# Antibody Fv variants against the heme-degrading monooxygenase HmoA

The target is the heme-degrading monooxygenase HmoA from Bacteroidota.

Target sequence: MKMITLWCMLLFGSSSLPEKYVVEIIRYKVPADQQKDFEAAYAEGGKSLKASPYCLHYEVIHGIEEPEKYIVRIHWTSKEDHEKLFRQSAAFRSFFKEVRPFFDNIEEMKHYDQTSISWTK

Starting antibody Fv, with VH and VL each numbered sequentially: VH: QVQLQQSGPRLVRPSQTLSLTCAISGDSITNPRLRISWIRQSPSRGLEWLGRTYYLEEWKNDYAVSVKSRITVNPDTSRNQFTLQLNSVTPEDTALYYCARFTWRLSRFNIWGQGTLVTVSS VL: QSALTQPASVSGSPGQSITISCTGTSSDGGGLIGVSWYQQHPDKAPKVLLYEYNKRASGVSSRFSGSKSGNTASLTISGLQAEDQADYHCSSFEDSNTYVFGGGTKLTVL

Modelled complex:
Amino acid sequence: MKMITLWCMLLFGSSSLPEKYVVEIIRYKVPADQQKDFEAAYAEGGKSLKASPYCLHYEVIHGIEEPEKYIVRIHWTSKEDHEKLFRQSAAFRSFFKEVRPFFDNIEEMKHYDQTSISWTK
Amino acid sequence: QVQLQQSGPRLVRPSQTLSLTCAISGDSITNPRLRISWIRQSPSRGLEWLGRTYYLEEWKNDYAVSVKSRITVNPDTSRNQFTLQLNSVTPEDTALYYCARFTWRLSRFNIWGQGTLVTVSS
Amino acid sequence: QSALTQPASVSGSPGQSITISCTGTSSDGGGLIGVSWYQQHPDKAPKVLLYEYNKRASGVSSRFSGSKSGNTASLTISGLQAEDQADYHCSSFEDSNTYVFGGGTKLTVL
């Protein structure tokens, strides 16, 4: 993988080394009358995630079968970068100020490694 | 209605381990929304947050830096209670110890136990 | 020793207004986050008065109000009454995992 990625960089002239990341999944249960505020908090908090060098991607998805459920998916450079370096940063303090009212709504928060199994149409 | 019932007064000698309980009624300690903190109060230092415990898929603890090396909080699901243990106590640990419920939505400690007086002396 | 600084004592006469300050560490990034105020009478547990700087807890008189400016939060008690004589504590998050109280302020009503 790393050797193949390097060869692709040389052929296309761009940085194409796959960035290894860790996926954080945060599951929330948010009552209907709080969902607008929850999404607004993450819209603003997402700006702080975007500003962090340790966050590579985030998204917030809303349950269809379970309308009170949300998943926040965050890609971190590593679990240690998330739990130590991000948590000490100004970006974290800004993120925390926005999203902390919903911390009682967290039902699950875990990290997952990538596997080689993926596909995008 | 959530209520917090604490153990009675303690007299402890220096270097021993302090052990205090906080029993919860009106909610389960395994409810992921329940956050219980330990807070102590002394004339010299006022209110001092010691740590919190909660269940989110597994038991989690966060401790104040000042006591982190000496403190442990253990859940007991059968009694629906928490036990605070503080090792190697000194007279500086003499205080009134509270357990209290925190809510993130309102960012406050809204329910307090009655407090447990702890005296550390020889 | 406390990350939040409060005056040790304040006093006022019945009917007056008084203000108690709560100042976080300066030079900021780690200033005040989610300040609450607690009233504590002798031999009682603290009781929340305000949360999120200026929001009153249920049943708290409108004589208690709060504000913030920069790294300082303030509790104002108007129409001071004898029963307001108590200790007052401010609190803030230190980070998502830790929490701090101010040193406390003794209010004397004379």

All structures and binding outcomes described here come from computation, and none has been measured.

## 1. VL E52D

VL E52D leaves predicted binding about where it is in the starting design. The glutamate, in CDR-L2, forms a salt bridge with target R100, and aspartate does the same. The pairing apparently tolerates a side chain one methylene shorter. The starting design remains the running best.

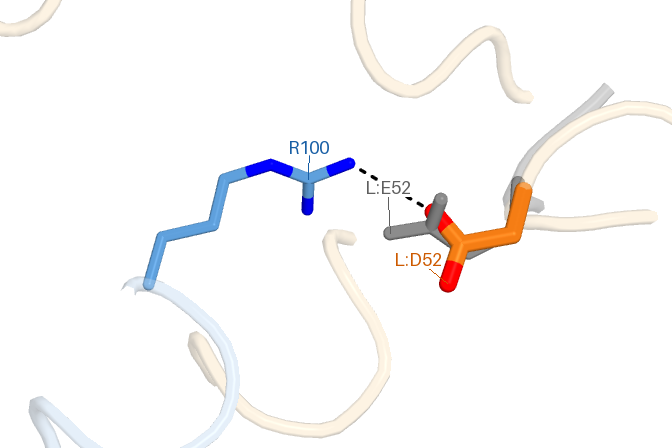
VL E52D beside target R100, with the old side chain in gray, the new one in orange and the target residue in blue. The close-ups each come from a single predicted structure, whose polar contacts are dashed; the text goes by what most predictions agree on, which may be fewer bonds.

## 2. VL S96D

The calculation is indifferent to VL S96D. Serine at this CDR-L3 position rests against target F92 and F96, and aspartate keeps both neighbors. Its added charge finds no positive partner, which may be why it brings no benefit. Serine stays.

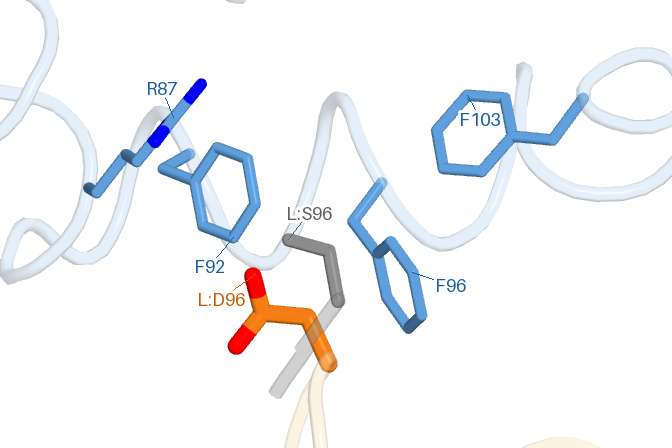
VL S96D with target R87, F92, F96 and F103.

## 3. VH W104V

VH W104V causes a large predicted loss and is dropped. The tryptophan, in CDR-H3, lies against target F96, R100, F103 and D104, and also makes a backbone hydrogen bond to that aspartate. With valine, the antibody cannot be placed reliably on the target, so there are no new contacts to compare. A small branched side chain probably cannot cover the surface that the broad indole ring spans.

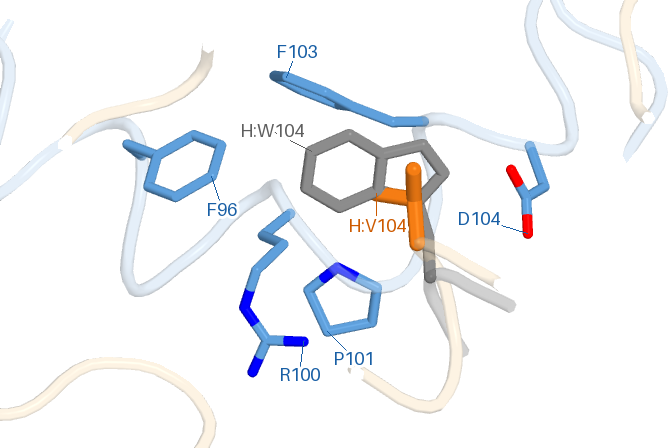
VH W104V with target F96, R100, P101, F103 and D104.

## 4. VL G31E/Y53V

The pair VL G31E/Y53V gives a predicted gain and becomes the running best. Glycine at VL 31, in CDR-L1, has no consistent contact with the target, whereas glutamate makes a salt bridge with target K97 and a backbone hydrogen bond to target R93. Neither tyrosine nor valine at VL 53, in CDR-L2, engages the target steadily. Elsewhere, VH E57 picks up a hydrogen bond to the backbone of target M109.

An acid facing this basic stretch of helix is a plausible source of the gain, but the two mutations arrive together and their effects cannot be separated.

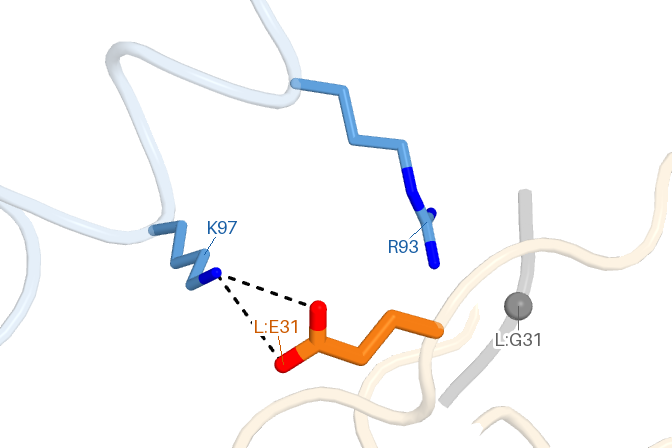
VL G31E with target R93 and K97.

## 5. VH L106Y/VL N97D

VH L106Y/VL N97D is favored by the calculation, and both mutations are carried forward. VH 106, in CDR-H3, has no lasting target contact before or after. In CDR-L3, VL N97 is similarly unengaged, but the aspartate replacing it pairs with target R87 and sits against target F96. VH R35 also gains a hydrogen bond to the backbone of target F103, while VL S96 loses its packing against target F92 and F96.

Swapping an amide for a carboxylate adds charge with little change in size, which suits a nearby arginine. Even so, a contribution from the tyrosine cannot be excluded.

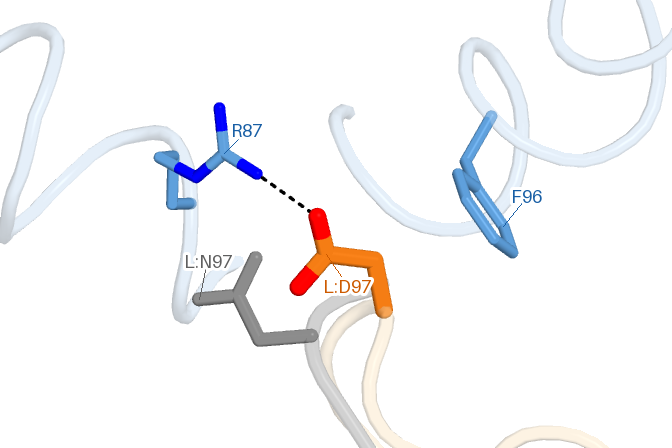
VL N97D with target R87 and F96.

## 6. VH S107D/VL G34W

A large predicted loss follows from VH S107D/VL G34W, so neither is kept. In CDR-H3, the serine's hydrogen bond to target R100 becomes a salt bridge. In CDR-L1, a glycine that only grazes the same arginine becomes a tryptophan pressed against it.

Locally these look like useful changes, and VH E57 is no longer close to the like charge of target E108. However, VH R35 loses its bond to the target F103 backbone, and VH L56 leaves target E107. Crowding around target R100 may shift the whole antibody, though either mutation could be responsible.

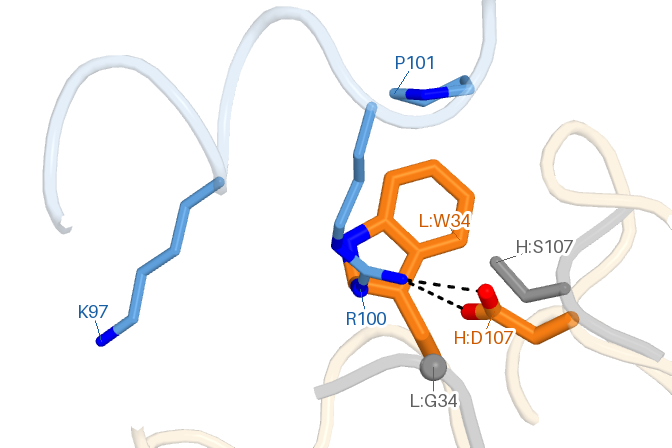
VH S107D/VL G34W with target K97, R100 and P101, the old binder superimposed on the new pose.

## 7. VH W104Y/VL I33E

VH W104Y/VL I33E makes no clear difference to predicted binding, and the running best stands. Tyrosine preserves the tryptophan's contacts, suggesting that another aromatic ring can serve where valine cannot.

VL I33, in CDR-L1, touches target R93, F96, K97 and R100. Glutamate retains the last two and adds a salt bridge to target R100. Meanwhile VH S107 loses its hydrogen bond, VL E31 loses both polar links, and VH R108 comes near the like charge of target R100. New packing by VH L56 and VH R105 may help balance these costs.

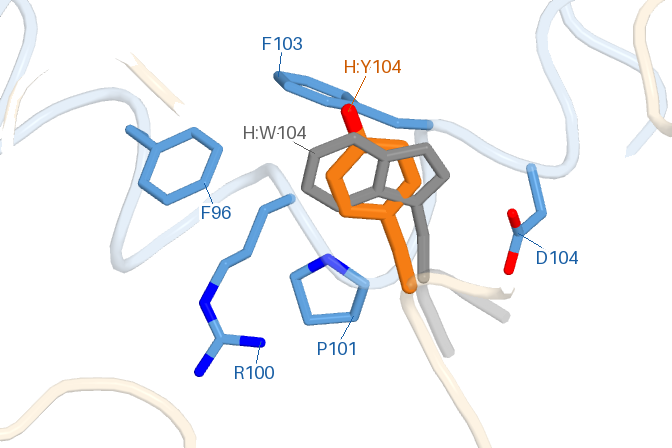
VH W104Y with target F96, R100, P101, F103 and D104.

## 8. VL I33W

The calculation disfavors VL I33W, and isoleucine is retained. Of the target residues that isoleucine reaches along the helix, tryptophan keeps only F96. VL F93 and VL D97 both lose contact with that phenylalanine, and VL E31 loses its backbone hydrogen bond to target R93, although VL S96 returns to target F92 and F96. The larger ring seems to fit poorly and unsettle its neighbors.

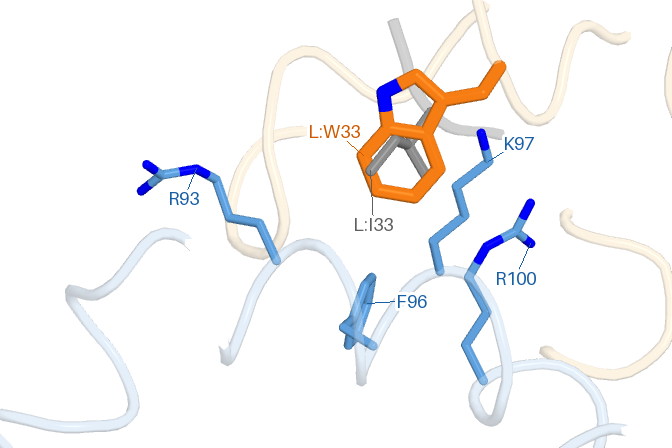
VL I33W with target R93, F96, K97 and R100.

## 9. VH W104Y/VL G34Y

VH W104Y/VL G34Y is strongly disfavored by the calculation and is set aside. VH Y104 again keeps the tryptophan's contacts. VL Y34 lies against target R100, which glycine only brushes, and hydrogen-bonds to the backbone of target K97. Other contacts rearrange: VH R33 gains a salt bridge with target E107, but the hydrogen bonds from VH R35 to target F103 and from VL E31 to target R93 disappear.

Because VH W104Y is tolerated in variant 7, albeit with a different partner mutation, suspicion falls on VL G34Y. Variant 6 also puts a large ring at VL 34 and fares similarly.

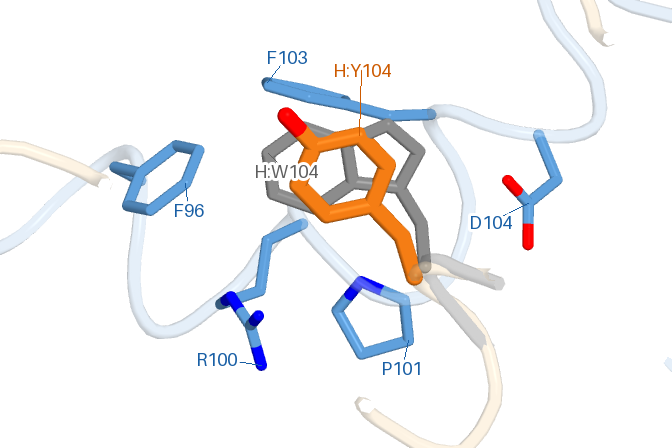
VH W104Y in this variant, among target F96, R100, P101, F103 and D104.

## 10. VH S107N/VL I33Y

With VH S107N/VL I33Y the predicted loss is large, and the running best is unchanged. Asparagine at VH 107 gives up the serine's hydrogen bond and scarcely meets target R100. Tyrosine at VL 33 keeps only target K97 among the isoleucine's neighbors. VL E31 also loses its links to target R93 and K97, and VH E57 its bond to the target M109 backbone. Both mutated positions shed contacts, so this variant alone cannot apportion the loss.

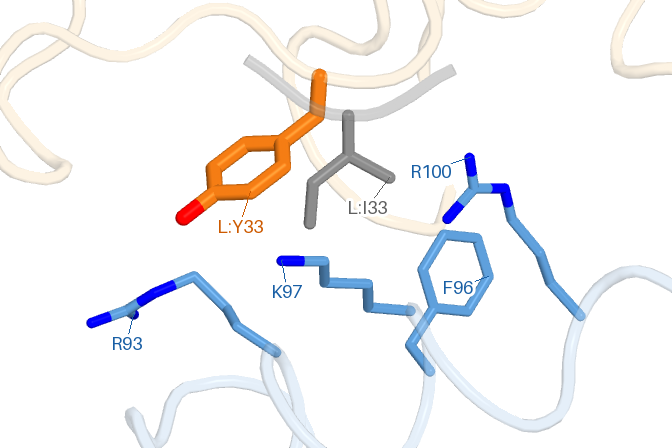
VL I33Y with target R93, F96, K97 and R100.

## 11. VL Y99N

VL Y99N brings a large predicted gain and becomes the running best. Neither residue at this CDR-L3 position makes a stable contact with the target. Elsewhere, VH R35 gains a salt bridge with target D104, while packing is lost between VH E57 and target K110 and between VL F93 and target R100.

Removing a bulky ring may let neighboring loops settle differently, but the contacts do not directly explain a gain of this size.

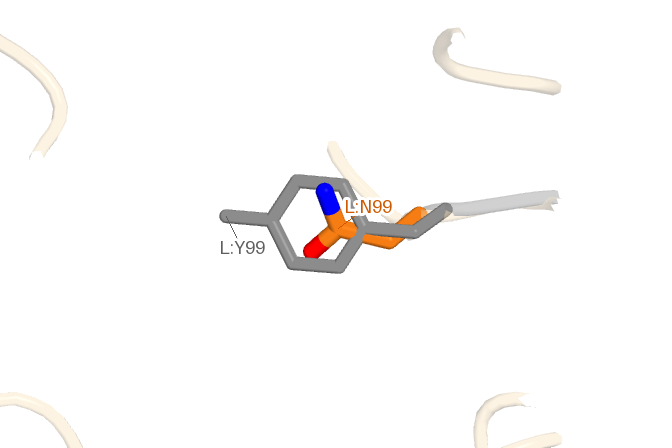
VL Y99N, with no target residue near enough to be drawn.

## 12. VL I33Q/D97W

Predicted binding holds roughly level with VL I33Q/D97W, which is not carried forward. Glutamine at VL 33 still lies against target F96 and K97, and replaces the isoleucine's other packing with hydrogen bonds to target R100 and the target R93 backbone. Tryptophan at VL 97 extends the aspartate's contact with target F96 to F92 and F103, an aromatic patch well suited to an indole.

VH gains contacts too, including a hydrogen bond from VH K60 to the target M109 backbone. However, the salt bridge between VH R35 and target D104 is lost, which may offset the additions.

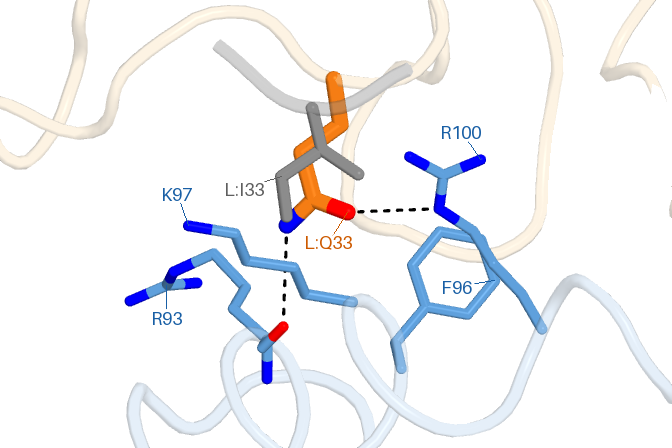
VL I33Q with target R93, F96, K97 and R100.

## 13. VH R35G/VL F93V

The calculation strongly disfavors VH R35G/VL F93V, and both are discarded. In the running best, VH R35 in CDR-H1 bonds to the backbone of target F103 and pairs with target D104. VL F93, in CDR-L3, rests on target F96 and makes a backbone hydrogen bond to target R93.

The variant yields no trustworthy model of the complex. Removing a charged anchor and an aromatic contact together probably leaves too little support, though the share of each is unknown.

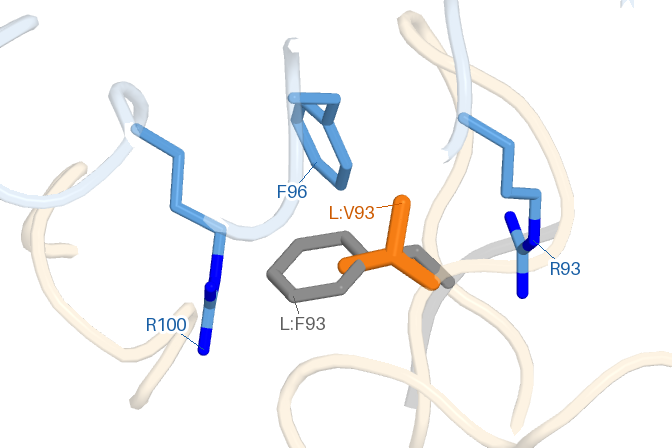
VL F93V with target R93, F96 and R100, the variant superimposed on the earlier design's pose.

## 14. VH S107N

On its own, VH S107N produces a large predicted loss, so serine stays. As in variant 10, the hydrogen bond to target R100 gives way to a glancing contact. VH R35 also loses its salt bridge with target D104, and VL I33 its packing against target R100. New contacts from VH W104, VH R105 and VL F93 do not compensate.

This mutation could therefore account for much of the loss in variant 10. Together with variant 6, it suggests that a small hydroxyl fits here better than a longer polar side chain.

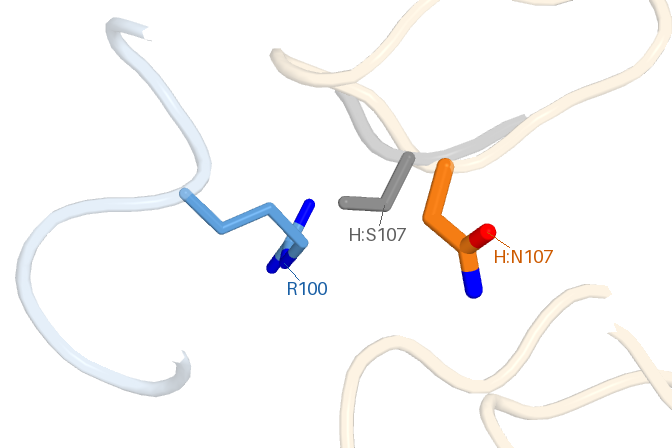
VH S107N with target R100.

## The final design and what HmoA asks of a binder

The best design overall is variant 11, which carries VH L106Y and VL G31E/Y53V/N97D/Y99N and shows a large predicted gain over the start.

Final sequence: VH: QVQLQQSGPRLVRPSQTLSLTCAISGDSITNPRLRISWIRQSPSRGLEWLGRTYYLEEWKNDYAVSVKSRITVNPDTSRNQFTLQLNSVTPEDTALYYCARFTWRYSRFNIWGQGTLVTVSS VL: QSALTQPASVSGSPGQSITISCTGTSSDGGELIGVSWYQQHPDKAPKVLLYEVNKRASGVSSRFSGSKSGNTASLTISGLQAEDQADYHCSSFEDSDTNVFGGGTKLTVL

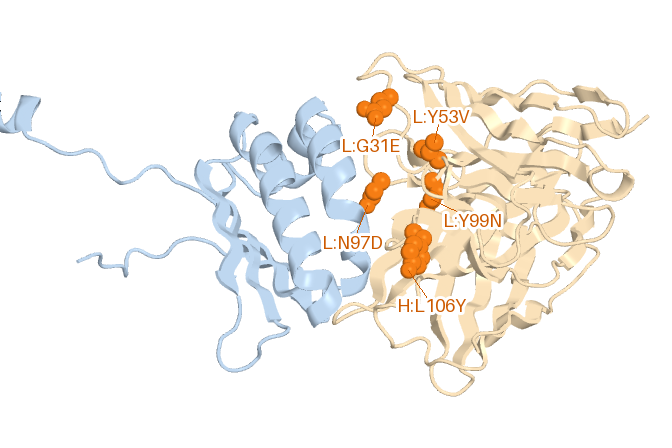
The whole final complex, with the target in pale blue, the binder in pale orange and the side chains that differ from the start as orange spheres.

The interface is modelled with confidence and centers on the target's helical residues from R93 to D104. The predictions favor an aromatic ring at VH 104, tryptophan or possibly tyrosine, spanning target F96, R100, F103 and D104. VL F93 and VL I33 add packing around target F96. Glutamate and glutamine at VL 33 are tolerated in the combinations tried, whereas large rings fare poorly.

Around this core, the favored designs match the target's charges: VL E31 faces target K97, either acid at VL 52 faces target R100, and VH R35 faces target D104. Serine at VH 107 supplies a hydrogen bond to target R100. VL D97 remains against target F96, although its earlier salt bridge is absent from the final model. Asparagine is preferred to tyrosine at VL 99, apparently through an indirect effect.

The predictions argue against shrinking VH 104 to valine, lengthening VH 107, removing the VH R35 and VL F93 side chains together and, probably, adding bulk at VL 34. They tend to favor a new contact only when the central ones survive alongside it.